Changing a minibinder against protocadherin-15, step by step

Target, a cadherin domain of human protocadherin-15: TNSTYTVLVEENLPAGTTILQIEAKDVDLGANVSYRIRSPEVKHFFALHPFTGELSLLRSLDYEAFPDQEASITFLVEAFDIYGTMPPGIATVTVIVKDMNDYPPVF

Starting binder: SSLREEYERLVRTMRELARELPDDGDYLRIVEQFAPTMEEFLREGSEEAARKARILLAFMRDQRDVLRDLVRARRARRARRARSSSSG

The two are predicted to dock like this:
Amino acid sequence: TNSTYTVLVEENLPAGTTILQIEAKDVDLGANVSYRIRSPEVKHFFALHPFTGELSLLRSLDYEAFPDQEASITFLVEAFDIYGTMPPGIATVTVIVKDMNDYPPVF
Amino acid sequence: SSLREEYERLVRTMRELARELPDDGDYLRIVEQFAPTMEEFLREGSEEAARKARILLAFMRDQRDVLRDLVRARRARRARRARSSSSG
Repeated sequence: TNSTYTVLVEENLPAGTTILQIEAKDVDLGANVSYRIRSPEVKHFFALHPFTGELSLLRSLDYEAFPDQEASITFLVEAFDIYGTMPPGIATVTVIVKDMNDYPPVF
Repeated sequence: SSLREEYERLVRTMRELARELPDDGDYLRIVEQFAPTMEEFLREGSEEAARKARILLAFMRDQRDVLRDLVRARRARRARRARSSSSG
């Protein structure tokens, strides 16, 4: 089971861009797998296709909106059996926002 | 069916919400791409198809809630601008 995904996303990528493929390879879940985002606050930024596992942007990400040097968003996603007979698989996704307009410091 | 009625109401609501946003076409495209899939699930009528339809509805309800929040935020910004100009 893959429990951690990390993806680097440029701040200027447009809405609709697929940034990551979530894939439940756990044989216990079988062929009737569906996906969902568990962390409600990130649903304003990302959509997770319930059947393909494609994670996409709902809006461009803004590097300058992060106060720290680490511009990242971390959240939980689930892969579950559509019949509900098995416990869901849980994965952590970290999206790191890349600043496309950075330049070196001037002294 | 009740699933079909809920789906149709949800799409109608999302279209209305999207009209209040400046980039409404991108959100409508996301919703419309699932229309053939939802119609297939509703037509088939099996237990598996009904479960998949409910999963897709839950996903679409999340997208509707995002749209609703965006519209509320836009309305609030416009209301603050109006109050600021009247108080100056």

All structures and binding outcomes described here were predicted by computer, not measured.

The first step was Q33R, in the binder's second helix, where the glutamine had no lasting contact with the target. Predicted binding after Q33R was about the same. The arginine formed a salt bridge with target E54, but an exposed charge pair often gains little over leaving both partners in water, which may have been the case here. The starting design remained the incumbent, the best design so far.

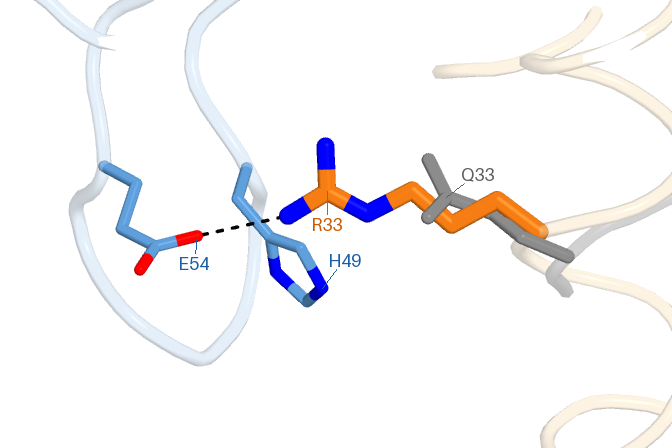
Q33R near target H49 and E54, with the old side chain in gray, the new one in orange and target residues in blue. Only one of the repeated predictions is pictured each time, with dashes for its possible hydrogen bonds; the description keeps to bonds found in a majority of the models.

Next, E16R reversed the charge of a first-helix residue that did not engage the target. In summary, E16R was predicted to be a neutral change, and it was not kept. The arginine found no partner either, presumably because this position lay too far from the target.

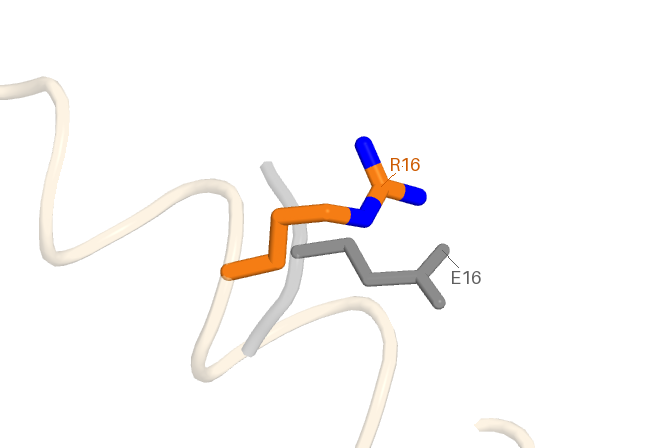
E16R, with no target residue near enough to draw.

E48Y/F59I altered the third helix, where binder E48 had hydrogen-bonded to target Y83 and binder F59 had rested against target A47 and P50. With E48Y/F59I applied, predicted binding was reduced, and the incumbent stood. The tyrosine hydrogen-bonded to target N32 and lay against I82 and Y83, while the isoleucine retained only target P50. Binder R29 and R51 gained contacts, but binder I55 and D62 lost packing against target S34 and K43, respectively. The losses may have outweighed the gains, though neither change could be blamed alone.

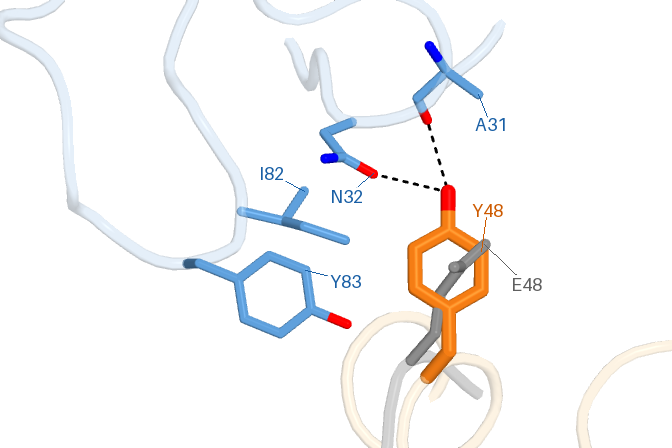
E48Y beside target A31, N32, I82 and Y83.

F41Y added a hydroxyl to a second-helix ring that sat against target F51. Under the F41Y variant, the modelled interaction was essentially unaffected, so the phenylalanine stayed. The tyrosine met the same target ring, and binder E48 picked up packing against target Y83. The aromatic ring common to both residues probably did the work.

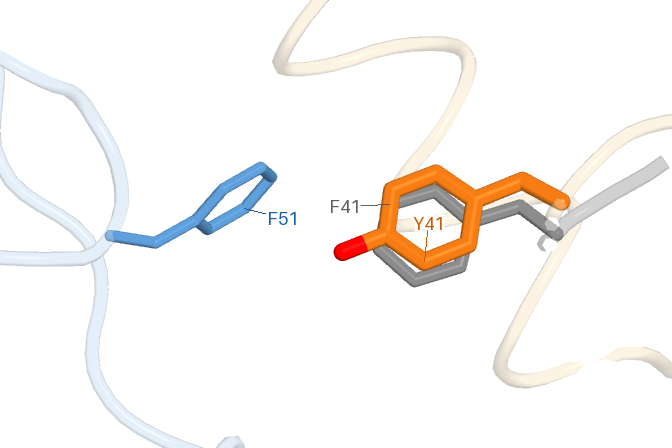
F41Y next to target F51.

D69Q replaced a third-helix aspartate that only grazed target H44. What D69Q produced in the prediction was much the same binding, and it was set aside. The longer glutamine leaned on that histidine and hydrogen-bonded to it, and binder E48 again settled against target Y83. Fixing a flexible side chain in place may have cost about as much as the new contacts returned.

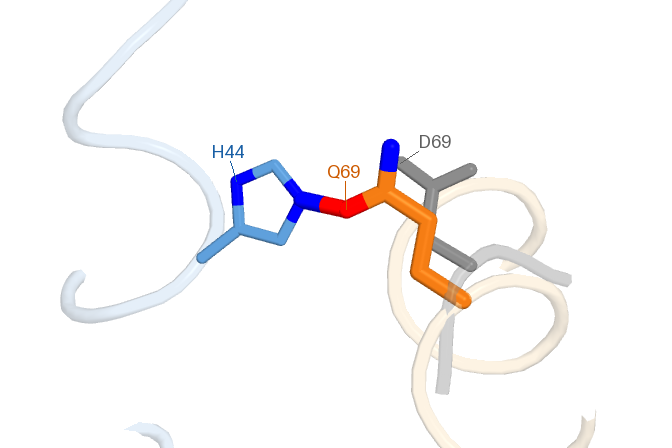
D69Q next to target H44.

I55T/F59V changed two residues a turn apart on the third helix. Binder I55 had nestled among target S34, F51, F80 and I82, and binder F59 had covered target A47 and P50. When these changes were made, predicted binding went down sharply, and the pair was dropped. The threonine held only target F80, and the valine had no stable contact. The binder shifted, with its D26 and R29 hydrogen-bonding to the backbone of target L58 and G16, respectively. Shrinking both side chains likely removed much of a hydrophobic patch that seated the helix.

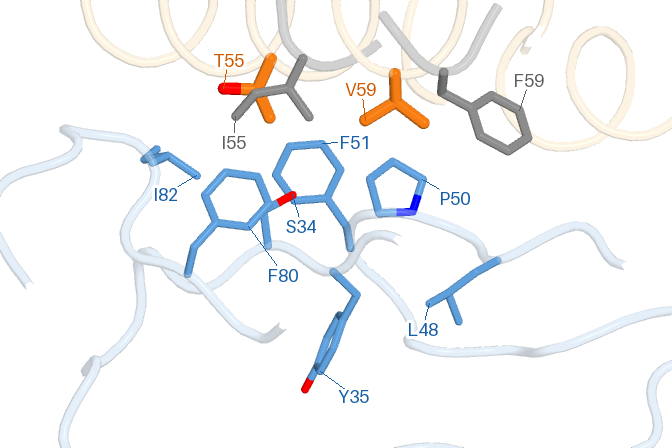
I55T/F59V among target residues including S34, P50, F51, F80 and I82.

K52E reversed a charge in the third helix, where the lysine had lain across target F51 and I82. Predicted binding after K52E was far weaker, so the lysine was retained. The glutamate scarcely reached either residue. Lysine carries a long hydrocarbon stem beneath its charge, and that stem probably suited this nonpolar surface better than a shorter side chain ending in a carboxylate.

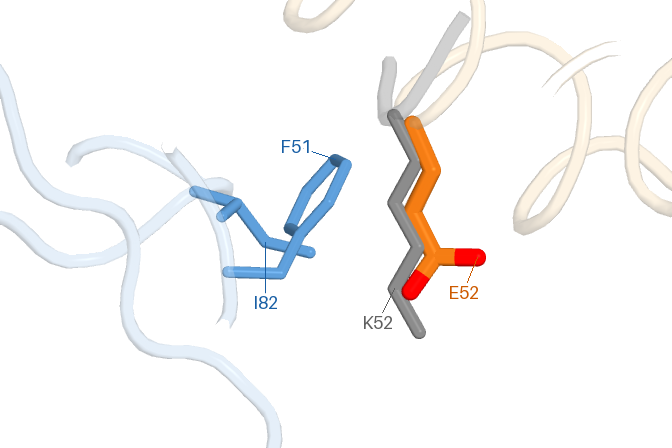
K52E beside target F51 and I82.

A50L enlarged a third-helix residue with no regular target partner. The computed verdict on A50L was a neutral change, leaving the incumbent in place. The leucine did not engage the target either, which may explain the result. Elsewhere, binder F59 reached target L48, and binder Q63 and V66 reached target L58, without evident benefit.

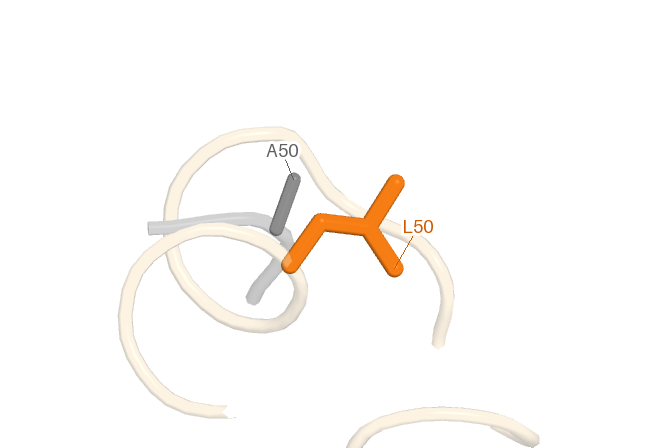
A50L, with no target residue within drawing range.

I30A/F41I changed two second-helix residues that had touched target L58 and F51, respectively. With I30A/F41I applied, modelled binding was reduced, and neither change was kept. Neither replacement held a consistent contact with the target. Lost hydrophobic packing was the likely cause, although the share due to each position was unknown.

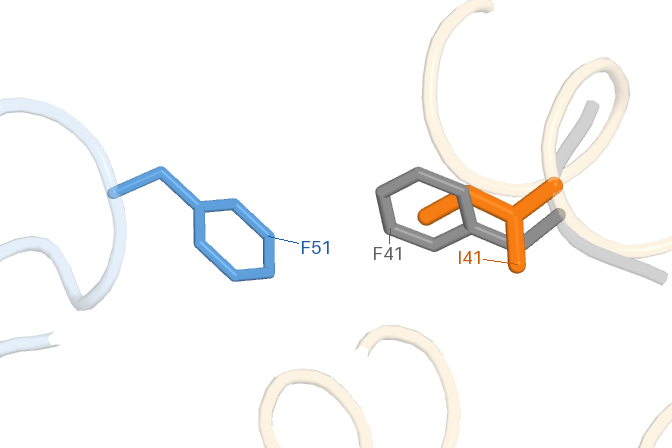
F41I shown with target F51.

F59E/A73E put two glutamates in the third helix, replacing the ring that lay on target A47 and P50 and an alanine with no settled contact. Under the F59E/A73E variant, the interaction was predicted to be favoured, and this design became the incumbent. Binder E59 still touched target P50, while binder E73 had no firm partner in this model. Binder T37 gained packing and a hydrogen bond with target H49, and binder R51 reached target I82, though some packing against target S34 and K43 was lost. The glutamates' own contacts did not explain the gain, which may have come from these adjustments elsewhere.

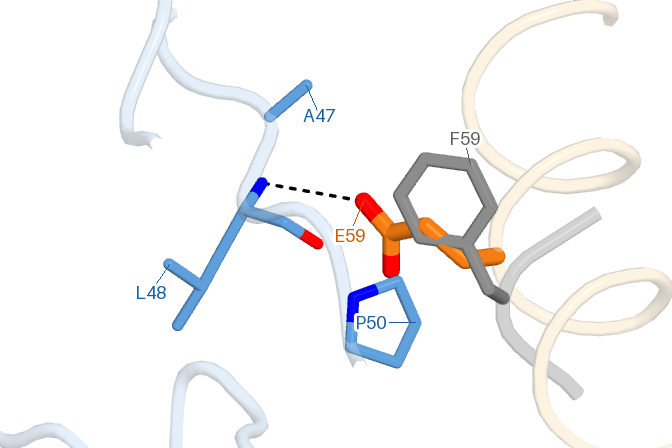
F59E near target A47, L48 and P50.

R51I/E73A restored the alanine at 73 and replaced a third-helix arginine that had lain against target I82 and Y83 and hydrogen-bonded to the I82 backbone. What R51I/E73A produced was about the same predicted binding, so the incumbent kept R51 and E73. The isoleucine preserved the packing without the hydrogen bond, and the alanine made no steady contact. This suggested that packing sufficed at 51 and that F59E mattered more in the previous step, although offsetting effects could not be excluded.

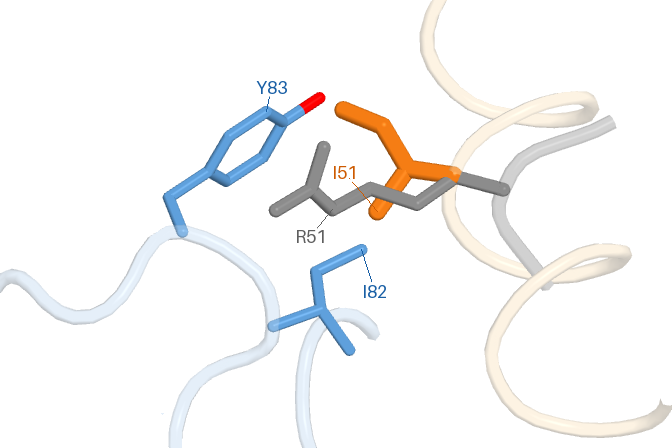
R51I beside target I82 and Y83.

G25Y/K52E changed a binder loop glycine that brushed target A15, together with the lysine lying on target F51 and I82. When this pair was introduced, predicted binding went down steeply, and it was discarded. The tyrosine found no stable partner, and the glutamate kept only target F51. Binder T37 lost its hold on target H49, and binder E48 its hydrogen bond to target Y83. Since K52E alone had done similar damage, it was the likelier cause.

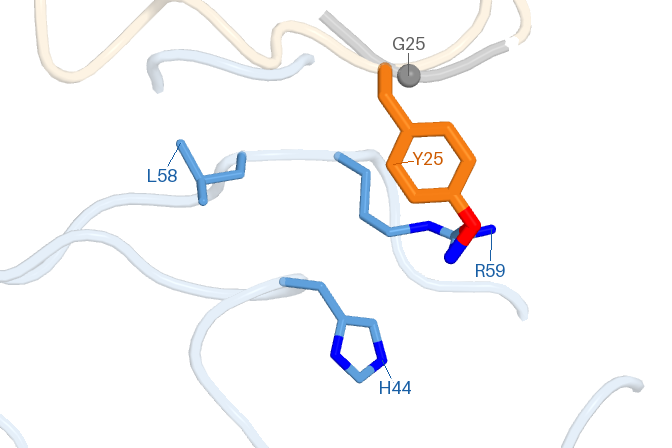
G25Y, with the old binder overlaid on the new pose and target H44, L58 and R59 drawn.

D62E lengthened a third-helix acid that formed a salt bridge with target K43. Computed binding after D62E was about the same, and the aspartate stayed. The glutamate made the same bridge, suggesting that the flexible target lysine could accommodate either length.

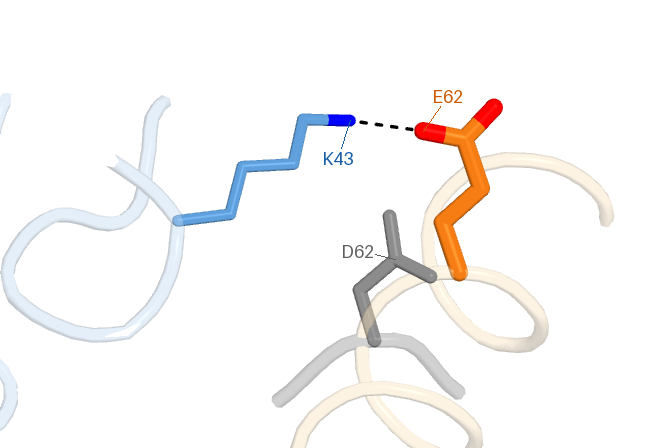
D62E next to target K43.

Q33E/L70I changed a second-helix glutamine that skimmed target H49 and S56 and a third-helix leucine that just reached target R59. In summary, Q33E/L70I was a predicted setback, and it was not carried forward. The isoleucine settled against target R59, but the glutamate sat near the like charge of target E54, and binder T37 lost its contacts with target H49. Repulsion was a plausible cause, consistent with arginine having been tolerated at 33, but the two changes were not tested separately.

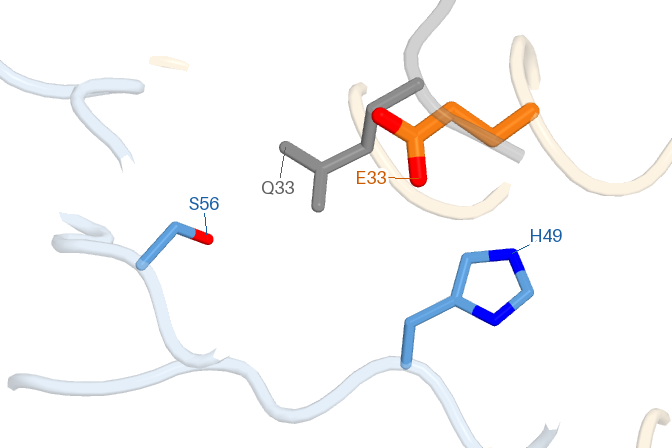
Q33E near target H49 and S56.

F34W enlarged a second-helix ring that rested on target H49 and P50. With F34W applied, predicted binding was enhanced, and the change joined F59E/A73E in a new incumbent. The tryptophan kept both contacts and extended to target L48, while binder I30 and D62 gained packing against target S56 and K43, respectively. The broader ring probably covered this stretch of the target more completely.

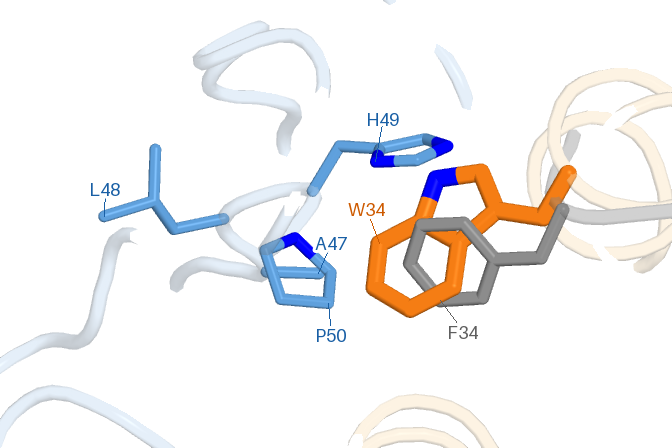
F34W beside target A47, L48, H49 and P50.

Q33S shortened the second-helix glutamine, which now lightly touched target G16, T18 and S56. Under the Q33S variant, the modelled interaction was disfavoured, and the glutamine remained. The serine only grazed target E54. Binder D26 lost its backbone hydrogen bond with target A15, and binder D62 its packing against target K43. A longer side chain may have helped seat the binder, but the faint contacts at 33 did not explain the result well.

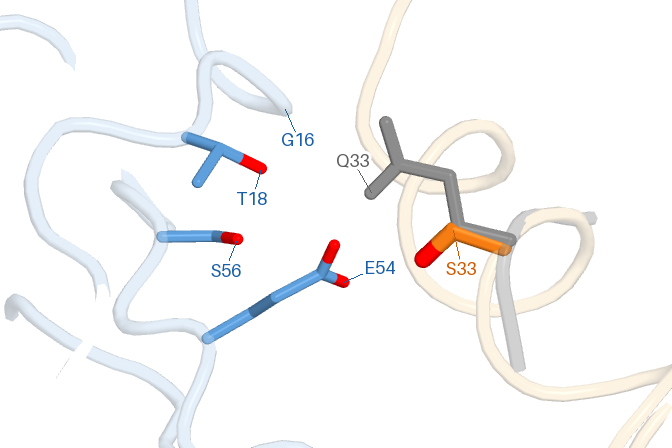
Q33S among target G16, T18, E54 and S56.

E59Q/Q63P returned to the third helix. Binder E59 had touched target P50 and, in this incumbent, formed a salt bridge with target K43, while binder Q63 had lain against target A47 and L58. What E59Q/Q63P produced was essentially unaltered predicted binding, and it was not adopted. The new glutamine kept target P50, and the proline kept target L58. Nearby contacts were reshuffled, including a new hydrogen bond from binder Q33 to target S56. The charge at 59 thus seemed dispensable, though the contacts did not explain why proline, which usually strains a helix, was tolerated.

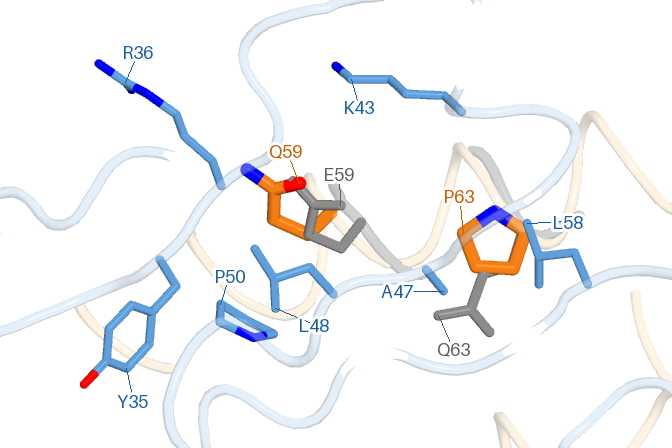
E59Q/Q63P among target residues including K43, A47, P50 and L58.

R51Y/E59W placed two aromatic residues in the third helix, where the arginine had engaged target I82 and Y83, and the glutamate target K43 and P50. When these changes were made, predicted binding went down a long way, and the incumbent stood. The tyrosine reproduced the arginine's contacts. The tryptophan kept target P50 and hydrogen-bonded to the backbone of target L48, but the salt bridge was gone, and binder I30, T37 and I55 each lost an interaction. Extra bulk at 59 may have crowded the patch that binder W34 also used, although R51Y could have contributed.

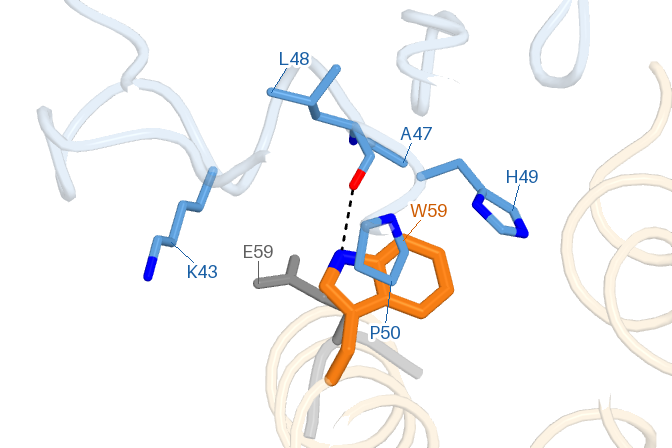
E59W near target K43, A47, L48, H49 and P50.

The best design overall carried F34W/F59E/A73E. It was predicted to bind better than the start, and its interface was modelled with confidence.

Final binder: SSLREEYERLVRTMRELARELPDDGDYLRIVEQWAPTMEEFLREGSEEAARKARILLAEMRDQRDVLRDLVRERRARRARRARSSSSG

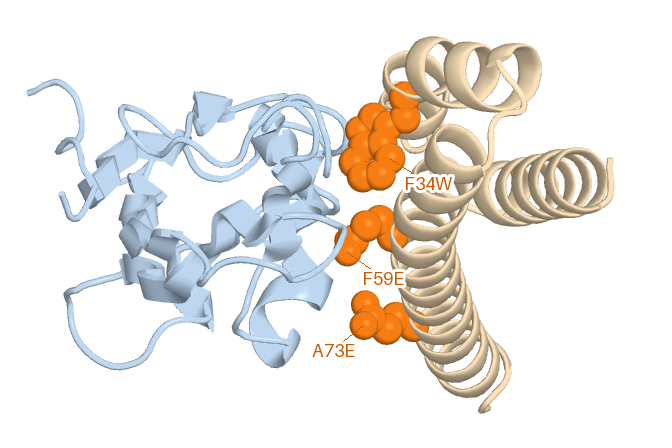
The whole final complex, with the target in pale blue, the binder in pale orange and side chains that differ from the start as orange spheres.

The predictions favoured a binder whose second and third helices covered target L48 through F51, along with I82 and Y83. On the second helix, that meant a broad aromatic at 34, with tryptophan preferred to phenylalanine, and T37 hydrogen-bonding to target H49. Either phenylalanine or tyrosine served at binder 41 against target F51. On the third helix, the preferred designs kept the long stem of K52 and the hydrophobic I55 against target F51 and I82, with binder E48 and a packing side chain at 51 meeting target Y83.

Beside this patch, the models accepted either acid at binder 62 opposite target K43, and glutamate or glutamine at binder 59 over target P50, although 59 was never changed alone. In the final model, binder Q63 and V66 lay against target L58, and binder L70 and E73 met target R59, the latter through a salt bridge of unproven value.

The predictions argued most clearly against glutamate at binder 52, and also against serine at 33. Paired changes further cautioned against an acid at 33 near target E54, against shrinking binder 55 and 59 or 30 and 41 together, and against bulky aromatics at both 51 and 59. Adding a peripheral salt bridge or hydrogen bond was not in itself enough to improve predicted binding.